Scientist: The target is a DUF1292 domain-containing protein from Lachnospiraceae: MTLIELQKRLSTENHIIGSLQVECGKRTEVPDIIGIYEENGVFYVYDTNDRGGVVILDEGAEEEMTEALYRRVLKVEKRYLKKRNNI

The starting antibody Fv, numbered sequentially along each chain, is: VH: QVQLVQSGAEVKKPGSSVKVSCKASGGNFNTLASSWVRQAPGQGLEYLGWISLPYGITKYNEKFKGRVTITADKSTSTAYMELSSLRSEDTAVYYCARLILYGTRILVLGKYWGQGTMVTVSS VL: DVVMTQSPLSLPVTLGQPASISCRSSQSLLDSDEDTQLYWFQQRPGQSPRRLIYKASNRSSGVPDRFSGSGSGTDFTLKISRVEAEDVGVYYCMQAIQAILTFGQGTKLEIK

Every structure and every verdict on binding here comes from prediction, not measurement.

What happens with tryptophan in place of heavy Arg98, in CDR-H3?

Colleague: That variant comes out behind in the prediction. The arginine forms a salt bridge with target Glu59, which a neutral indole cannot do. The tryptophan has no reliable position in the model, so poor accommodation of its bulk is only a guess. The starting design remains the template, the best design so far.

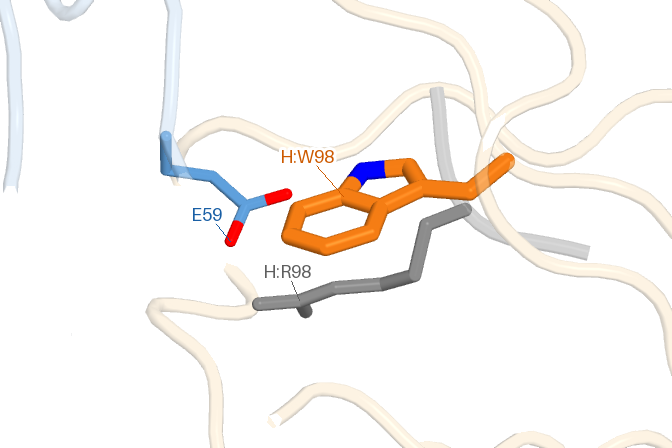
Tryptophan (orange) in place of heavy Arg98 (gray), with target Glu59 in blue. Each close-up shows one of several predicted models, with close polar atoms joined by dashes; some don't hold up in repeat predictions, and the text doesn't count them.

Scientist: What about isoleucine in place of light Asn58, in CDR-L2?

Colleague: The modelled interface improves, and this becomes the template. Asparagine has no consistent partner, whereas isoleucine rests against target Arg71, whose long side chain offers hydrocarbon surface. Light Asp33 also gains salt bridges to target Arg72, Lys75 and Arg79. These gains apparently outweigh the losses: heavy Val108 eases off target Asp58, and heavy Lys111 gives up its bonds to target Asp58 and the Glu59 backbone.

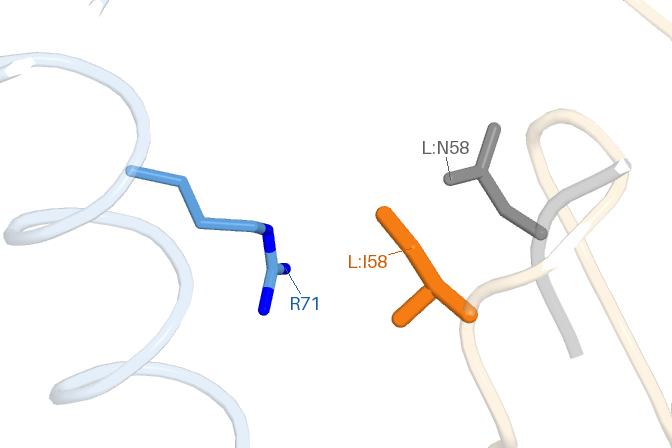
Isoleucine in place of light Asn58, with target Arg71.

Scientist: And asparagine in place of heavy Val108, in CDR-H3?

Colleague: The prediction is about level, so valine stays. It only grazes target Leu57 and Asp58, while the new amide hydrogen-bonds to that aspartate. Heavy Lys111 recovers its lost bonds, and heavy Gly27 gains a backbone hydrogen bond with target Asn40. The cost of taking polar groups out of water may offset these additions.

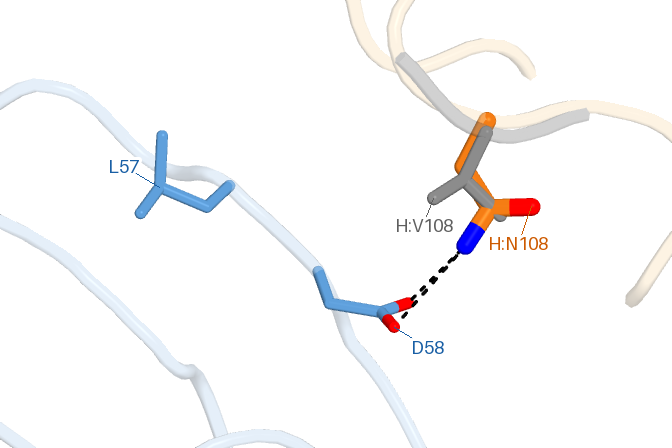
Asparagine in place of heavy Val108, with target Leu57 and Asp58.

Scientist: How does isoleucine in place of light Tyr54, in the framework, fare?

Colleague: It is predicted to bind more weakly. Tyrosine hydrogen-bonds to target Arg71, while the shorter, nonpolar isoleucine finds no lasting contact. Light Asp33 also loses its salt bridges to target Arg72 and Lys75. Contacts gained by heavy Gly27 and Val108 seem too little to compensate, and the template keeps tyrosine.

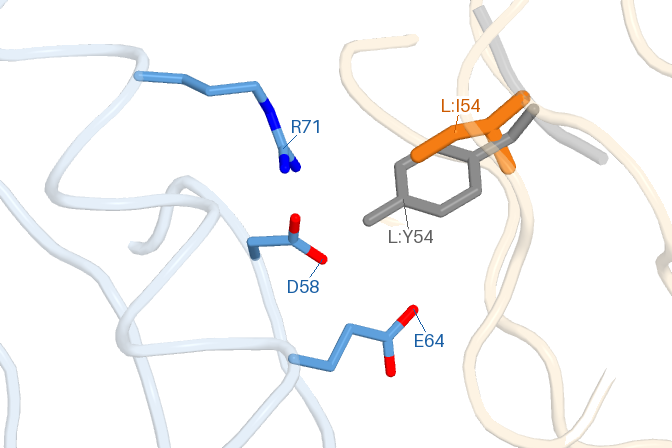
Isoleucine in place of light Tyr54, with target Asp58, Glu64 and Arg71.

Scientist: What does lysine in place of heavy Leu101, in CDR-H3, do?

Colleague: The modelled interface deteriorates sharply, so leucine stays. It only brushes target Ile56, and the lysine cannot be placed with confidence, so the contacts don't explain a drop this large. Perhaps the loop needs a hydrophobic residue here to hold its shape.

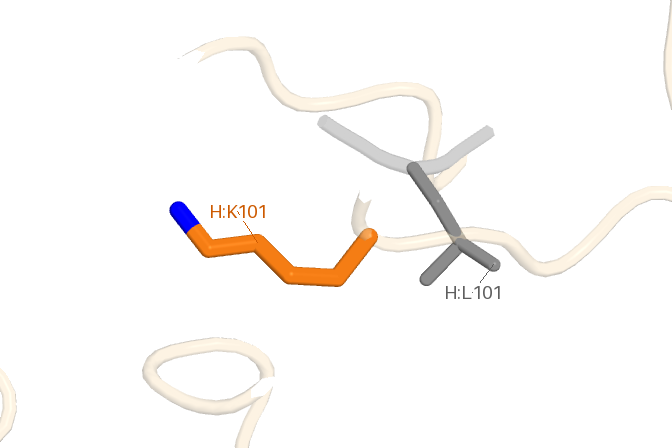
Lysine in place of heavy Leu101, with no target residue near enough to draw.

Scientist: In the same loop, what about phenylalanine in place of heavy Lys111?

Colleague: It falls behind in the prediction and is dropped. Lysine makes a salt bridge with target Glu64, which the uncharged ring hardly reaches. Heavy Asn28 picks up contact with target Tyr44, but a positive charge beside this acidic patch probably matters more.

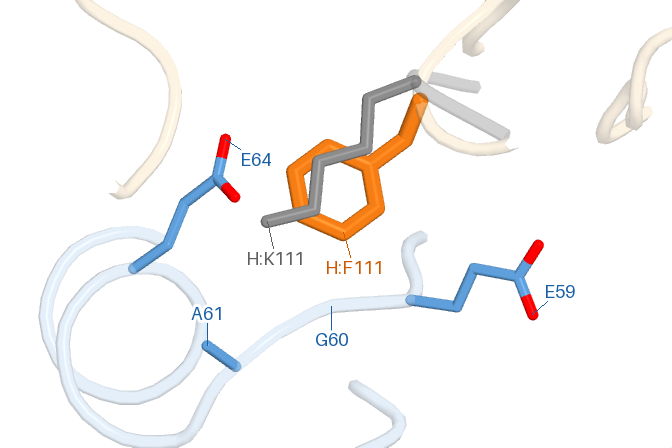
Phenylalanine in place of heavy Lys111, with target Glu59, Gly60, Ala61 and Glu64.

Scientist: And leucine in place of heavy Ile100, also in CDR-H3?

Colleague: Predicted binding is essentially unchanged. Isoleucine lies against target Leu57 and Asp58, and leucine against target Ile56 and Asp58. That looks like an even trade of hydrophobic contact along the same strand. The template keeps isoleucine.

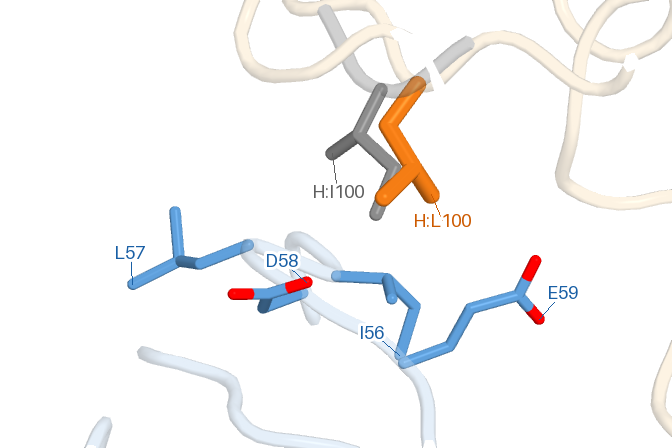
Leucine in place of heavy Ile100, with target Ile56, Leu57, Asp58 and Glu59.

Scientist: What comes of alanine in place of heavy Leu109, further along that loop?

Colleague: This variant comes out ahead in the prediction and is the new template. Neither side chain has a stable contact with the target, but heavy Gly27 gains a backbone hydrogen bond with target Asn40. The benefit is presumably indirect, with the smaller residue letting the heavy chain settle differently.

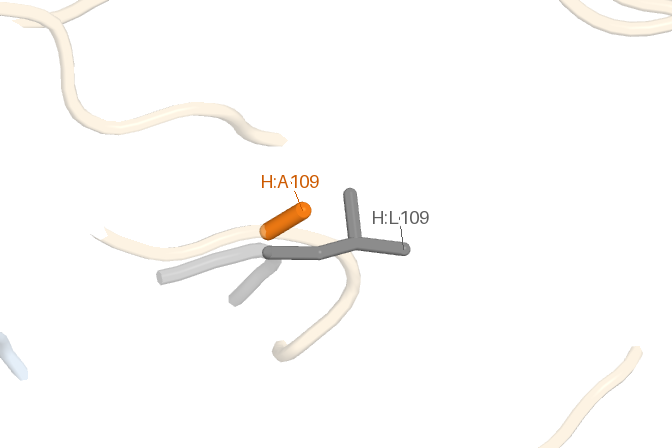
Alanine in place of heavy Leu109, with no target residue close enough to show.

Scientist: How about lysine in place of heavy Arg98, in CDR-H3?

Colleague: It roughly ties in the prediction, and arginine is retained. The salt bridge to target Glu59 dwindles to a glancing contact, and heavy Val2 comes away from target Val42. That bridge therefore seems dispensable in this template. Considering the tryptophan variant too, a flexible, positive side chain may be what suits the site.

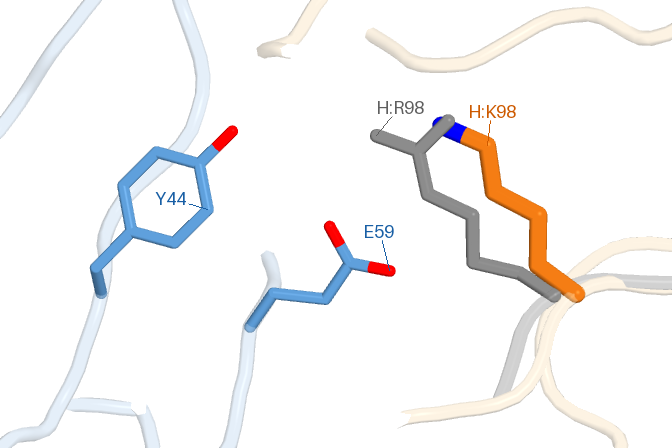
Lysine in place of heavy Arg98, with target Tyr44 and Glu59.

Scientist: And alanine in place of heavy Val108?

Colleague: Weaker binding is predicted, so the mutation is left out. In the current template valine sits against target Asp58, whereas alanine only skims that residue and target Leu57. Since asparagine holds level here, the position may need enough size to reach the strand more than any particular chemistry.

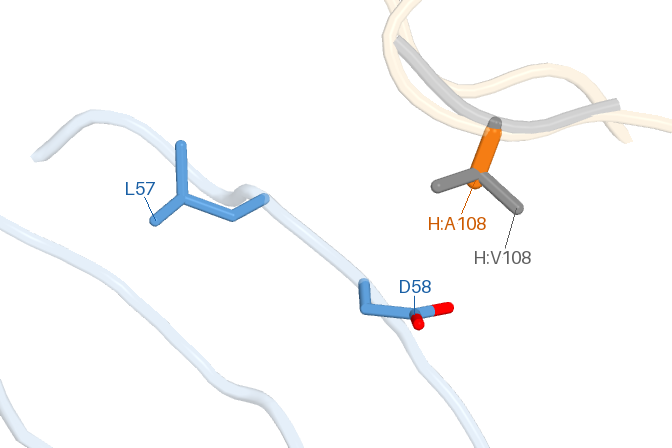
Alanine in place of heavy Val108, with target Leu57 and Asp58.

Scientist: In CDR-H1, what happens with valine in place of heavy Leu32?

Colleague: It is predicted to bind more tightly and is carried forward. Leucine makes only faint contact with target Tyr44, Ile56 and Glu59, and valine just grazes that tyrosine and glutamate. The gains lie nearby: heavy Thr31 settles onto target Tyr44 and Ile56, and heavy Arg98 presses against target Glu59. The shorter side chain plausibly lets its neighbours approach.

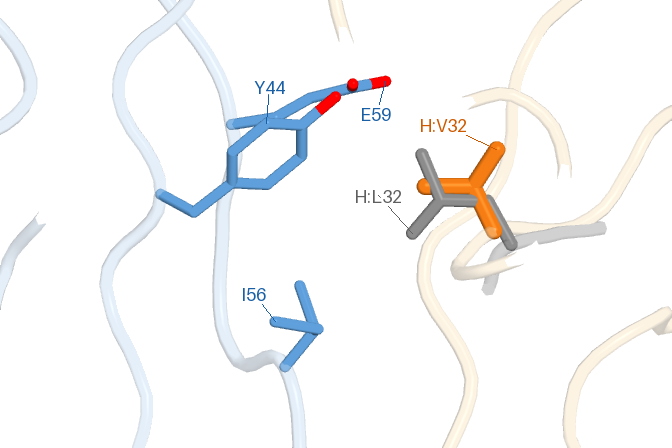
Valine in place of heavy Leu32, with target Tyr44, Ile56 and Glu59.

Scientist: Then what about phenylalanine in place of heavy Val32?

Colleague: Here the modelled interface deteriorates, and valine stays. The ring makes fuller contact than valine, lying against target Tyr44, Ile56 and Glu59, but heavy Thr31 loses its hold on that tyrosine. This fits the idea that bulk here gets in the way of a neighbour's packing.

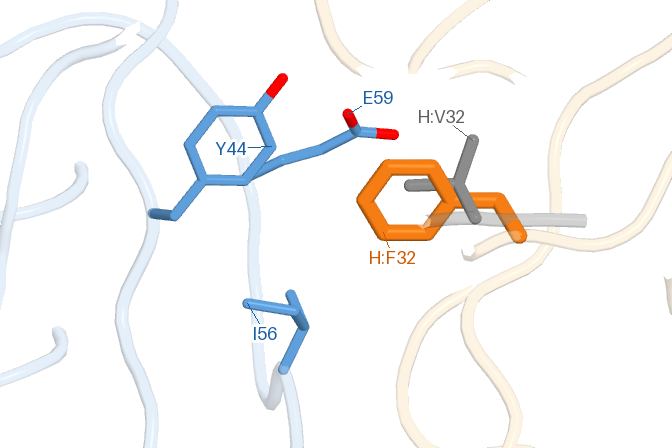
Phenylalanine in place of heavy Val32, with target Tyr44, Ile56 and Glu59.

Scientist: How does aspartate in place of light Glu34, in CDR-L1, compare?

Colleague: The prediction hardly moves, so glutamate remains. Either residue forms a salt bridge with target Arg79. The flexible arginine can probably accommodate an acid that is one methylene shorter.

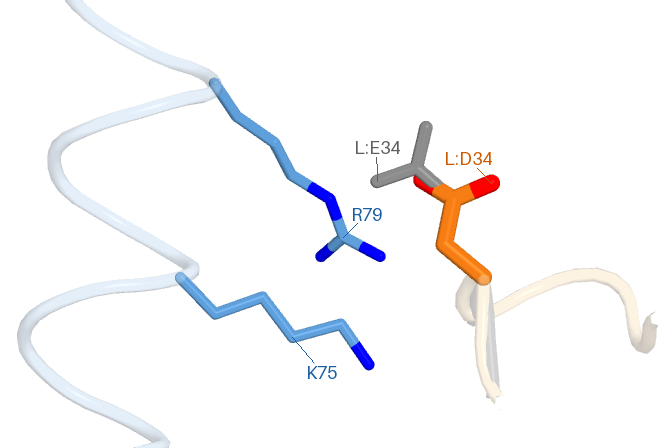
Aspartate in place of light Glu34, with target Lys75 and Arg79.

Scientist: And lysine in place of light Ser61, in CDR-L2?

Colleague: It is predicted to bind about as well, and serine is kept. Serine nestles against target Glu64 and hydrogen-bonds to it through its backbone. Lysine contacts target Ala61 and Glu64 but lacks that bond. No salt bridge appears either, so placing opposite charges close together does not guarantee a gain.

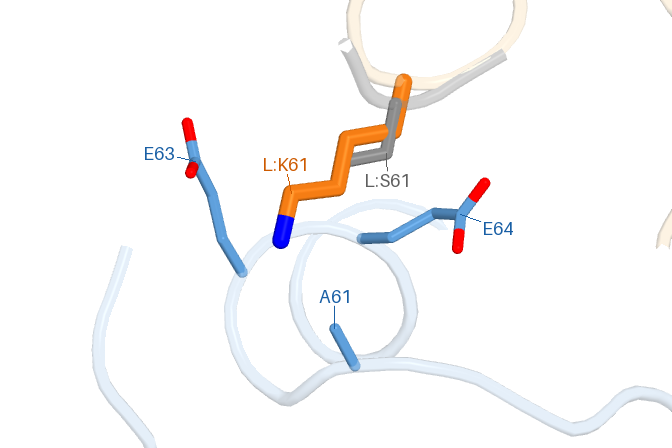
Lysine in place of light Ser61, with target Ala61, Glu63 and Glu64.

Scientist: What about leucine in place of light Ile58, in that same loop?

Colleague: The modelled interface holds steady, leaving isoleucine in the template. Both isomers lean on target Arg71, which suggests that a medium-sized hydrophobic side chain serves here wherever it branches.

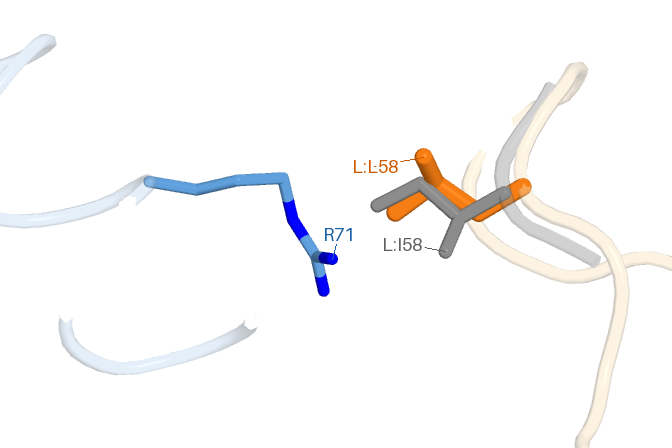
Leucine in place of light Ile58, with target Arg71.

Scientist: What does lysine in place of light Asp35, in CDR-L1, do?

Colleague: It comes out far behind in the prediction and is discarded. Aspartate forms a salt bridge with target Lys75. The new lysine still touches that residue, but brings a positive charge close to both it and target Arg72. Light Asp33 also loses its salt bridges to both, along with its backbone hydrogen bond to target Lys75. Repulsion likely unsettles the acidic loop beyond the mutated position.

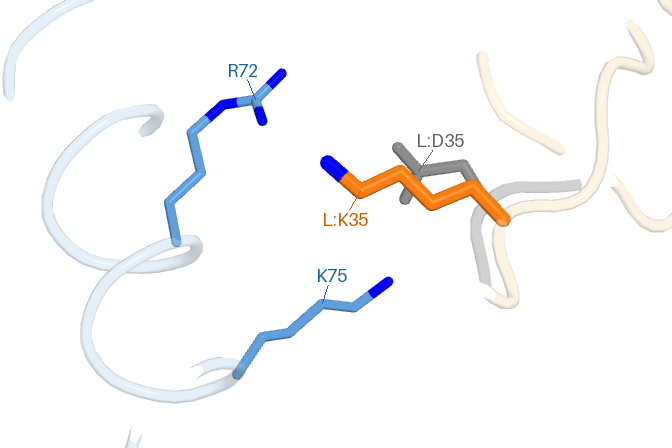
Lysine in place of light Asp35, with target Arg72 and Lys75.

Scientist: And aspartate in place of heavy Tyr102, in CDR-H3?

Colleague: There is little predicted difference, and tyrosine stays. Both side chains rest on target Val55 despite their different size and charge, so the aromatic ring appears unnecessary for that contact.

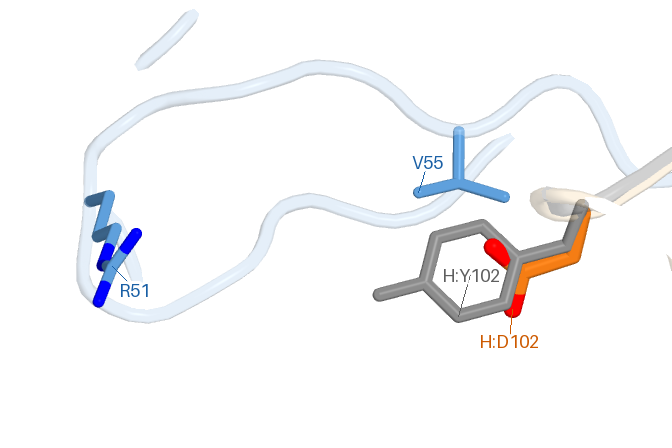
Aspartate in place of heavy Tyr102, with target Arg51 and Val55.

Scientist: How does valine in place of heavy Ile100 fare?

Colleague: It draws level in the prediction, so the template stands. Isoleucine now contacts target Ile56, Leu57 and Glu59, and valine swaps the glutamate for target Asp58. Heavy Thr31 loses its packing against target Tyr44 and Ile56, as does heavy Arg98 against target Glu59. Those are the contacts that accompany heavy Val32, so they may not fully explain that mutation's benefit.

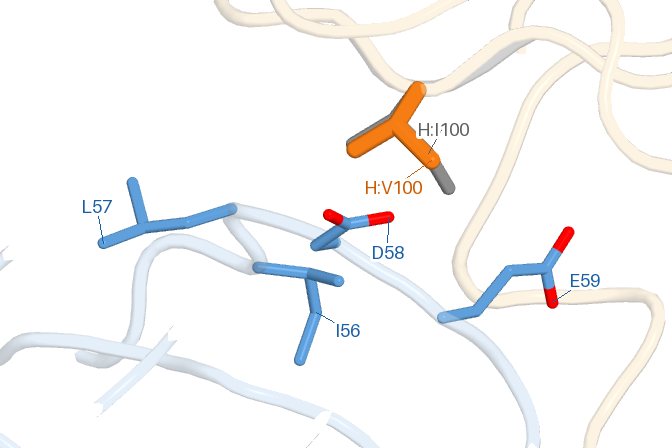
Valine in place of heavy Ile100, with target Ile56, Leu57, Asp58 and Glu59.

Scientist: Which design is best overall?

Colleague: The one with isoleucine in place of light Asn58, alanine in place of heavy Leu109 and valine in place of heavy Leu32. It comes out far ahead of the start in the prediction, and its interface is modelled with confidence.

Its sequence is: VH: QVQLVQSGAEVKKPGSSVKVSCKASGGNFNTVASSWVRQAPGQGLEYLGWISLPYGITKYNEKFKGRVTITADKSTSTAYMELSSLRSEDTAVYYCARLILYGTRILVAGKYWGQGTMVTVSS VL: DVVMTQSPLSLPVTLGQPASISCRSSQSLLDSDEDTQLYWFQQRPGQSPRRLIYKASIRSSGVPDRFSGSGSGTDFTLKISRVEAEDVGVYYCMQAIQAILTFGQGTKLEIK

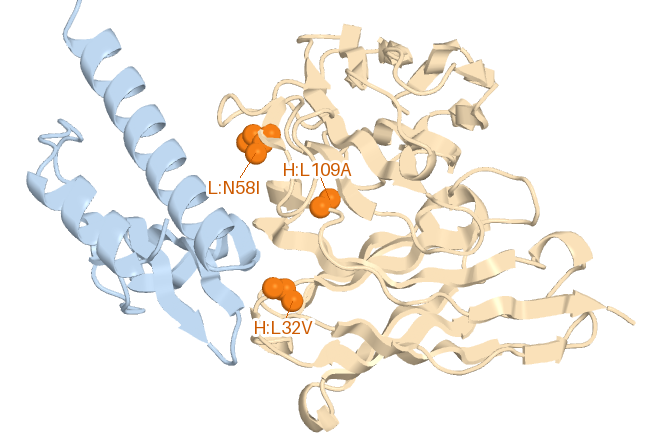
The whole final complex, with the target pale blue, the binder pale orange and the side chains that differ from the start as orange spheres.

Scientist: So what does this target want from a binder?

Colleague: On the light chain, the predictions favor acidic residues at 33, 34 and 35, facing the target's helical Arg72, Lys75 and Arg79, with either acid serving at 34. Target Arg71 is best met by a hydrogen-bonding tyrosine at light 54 and isoleucine or leucine at light 58.

On the heavy chain, they favor a largely hydrophobic CDR-H3 along the target strand from Val55 to Glu59: an aliphatic residue at 100, leucine kept at 101, and something larger than alanine at 108, while 102 takes tyrosine or aspartate. Positive side chains suit the acidic patch, with arginine or lysine at heavy 98 near target Glu59 and lysine at heavy 111 for target Glu64. Smaller residues are preferred at heavy 32 and 109, although they make little or no direct contact.

The predictions argue most strongly against lysine at light 35 or heavy 101, and also against bulky aromatic rings at heavy 32, 98 and 111.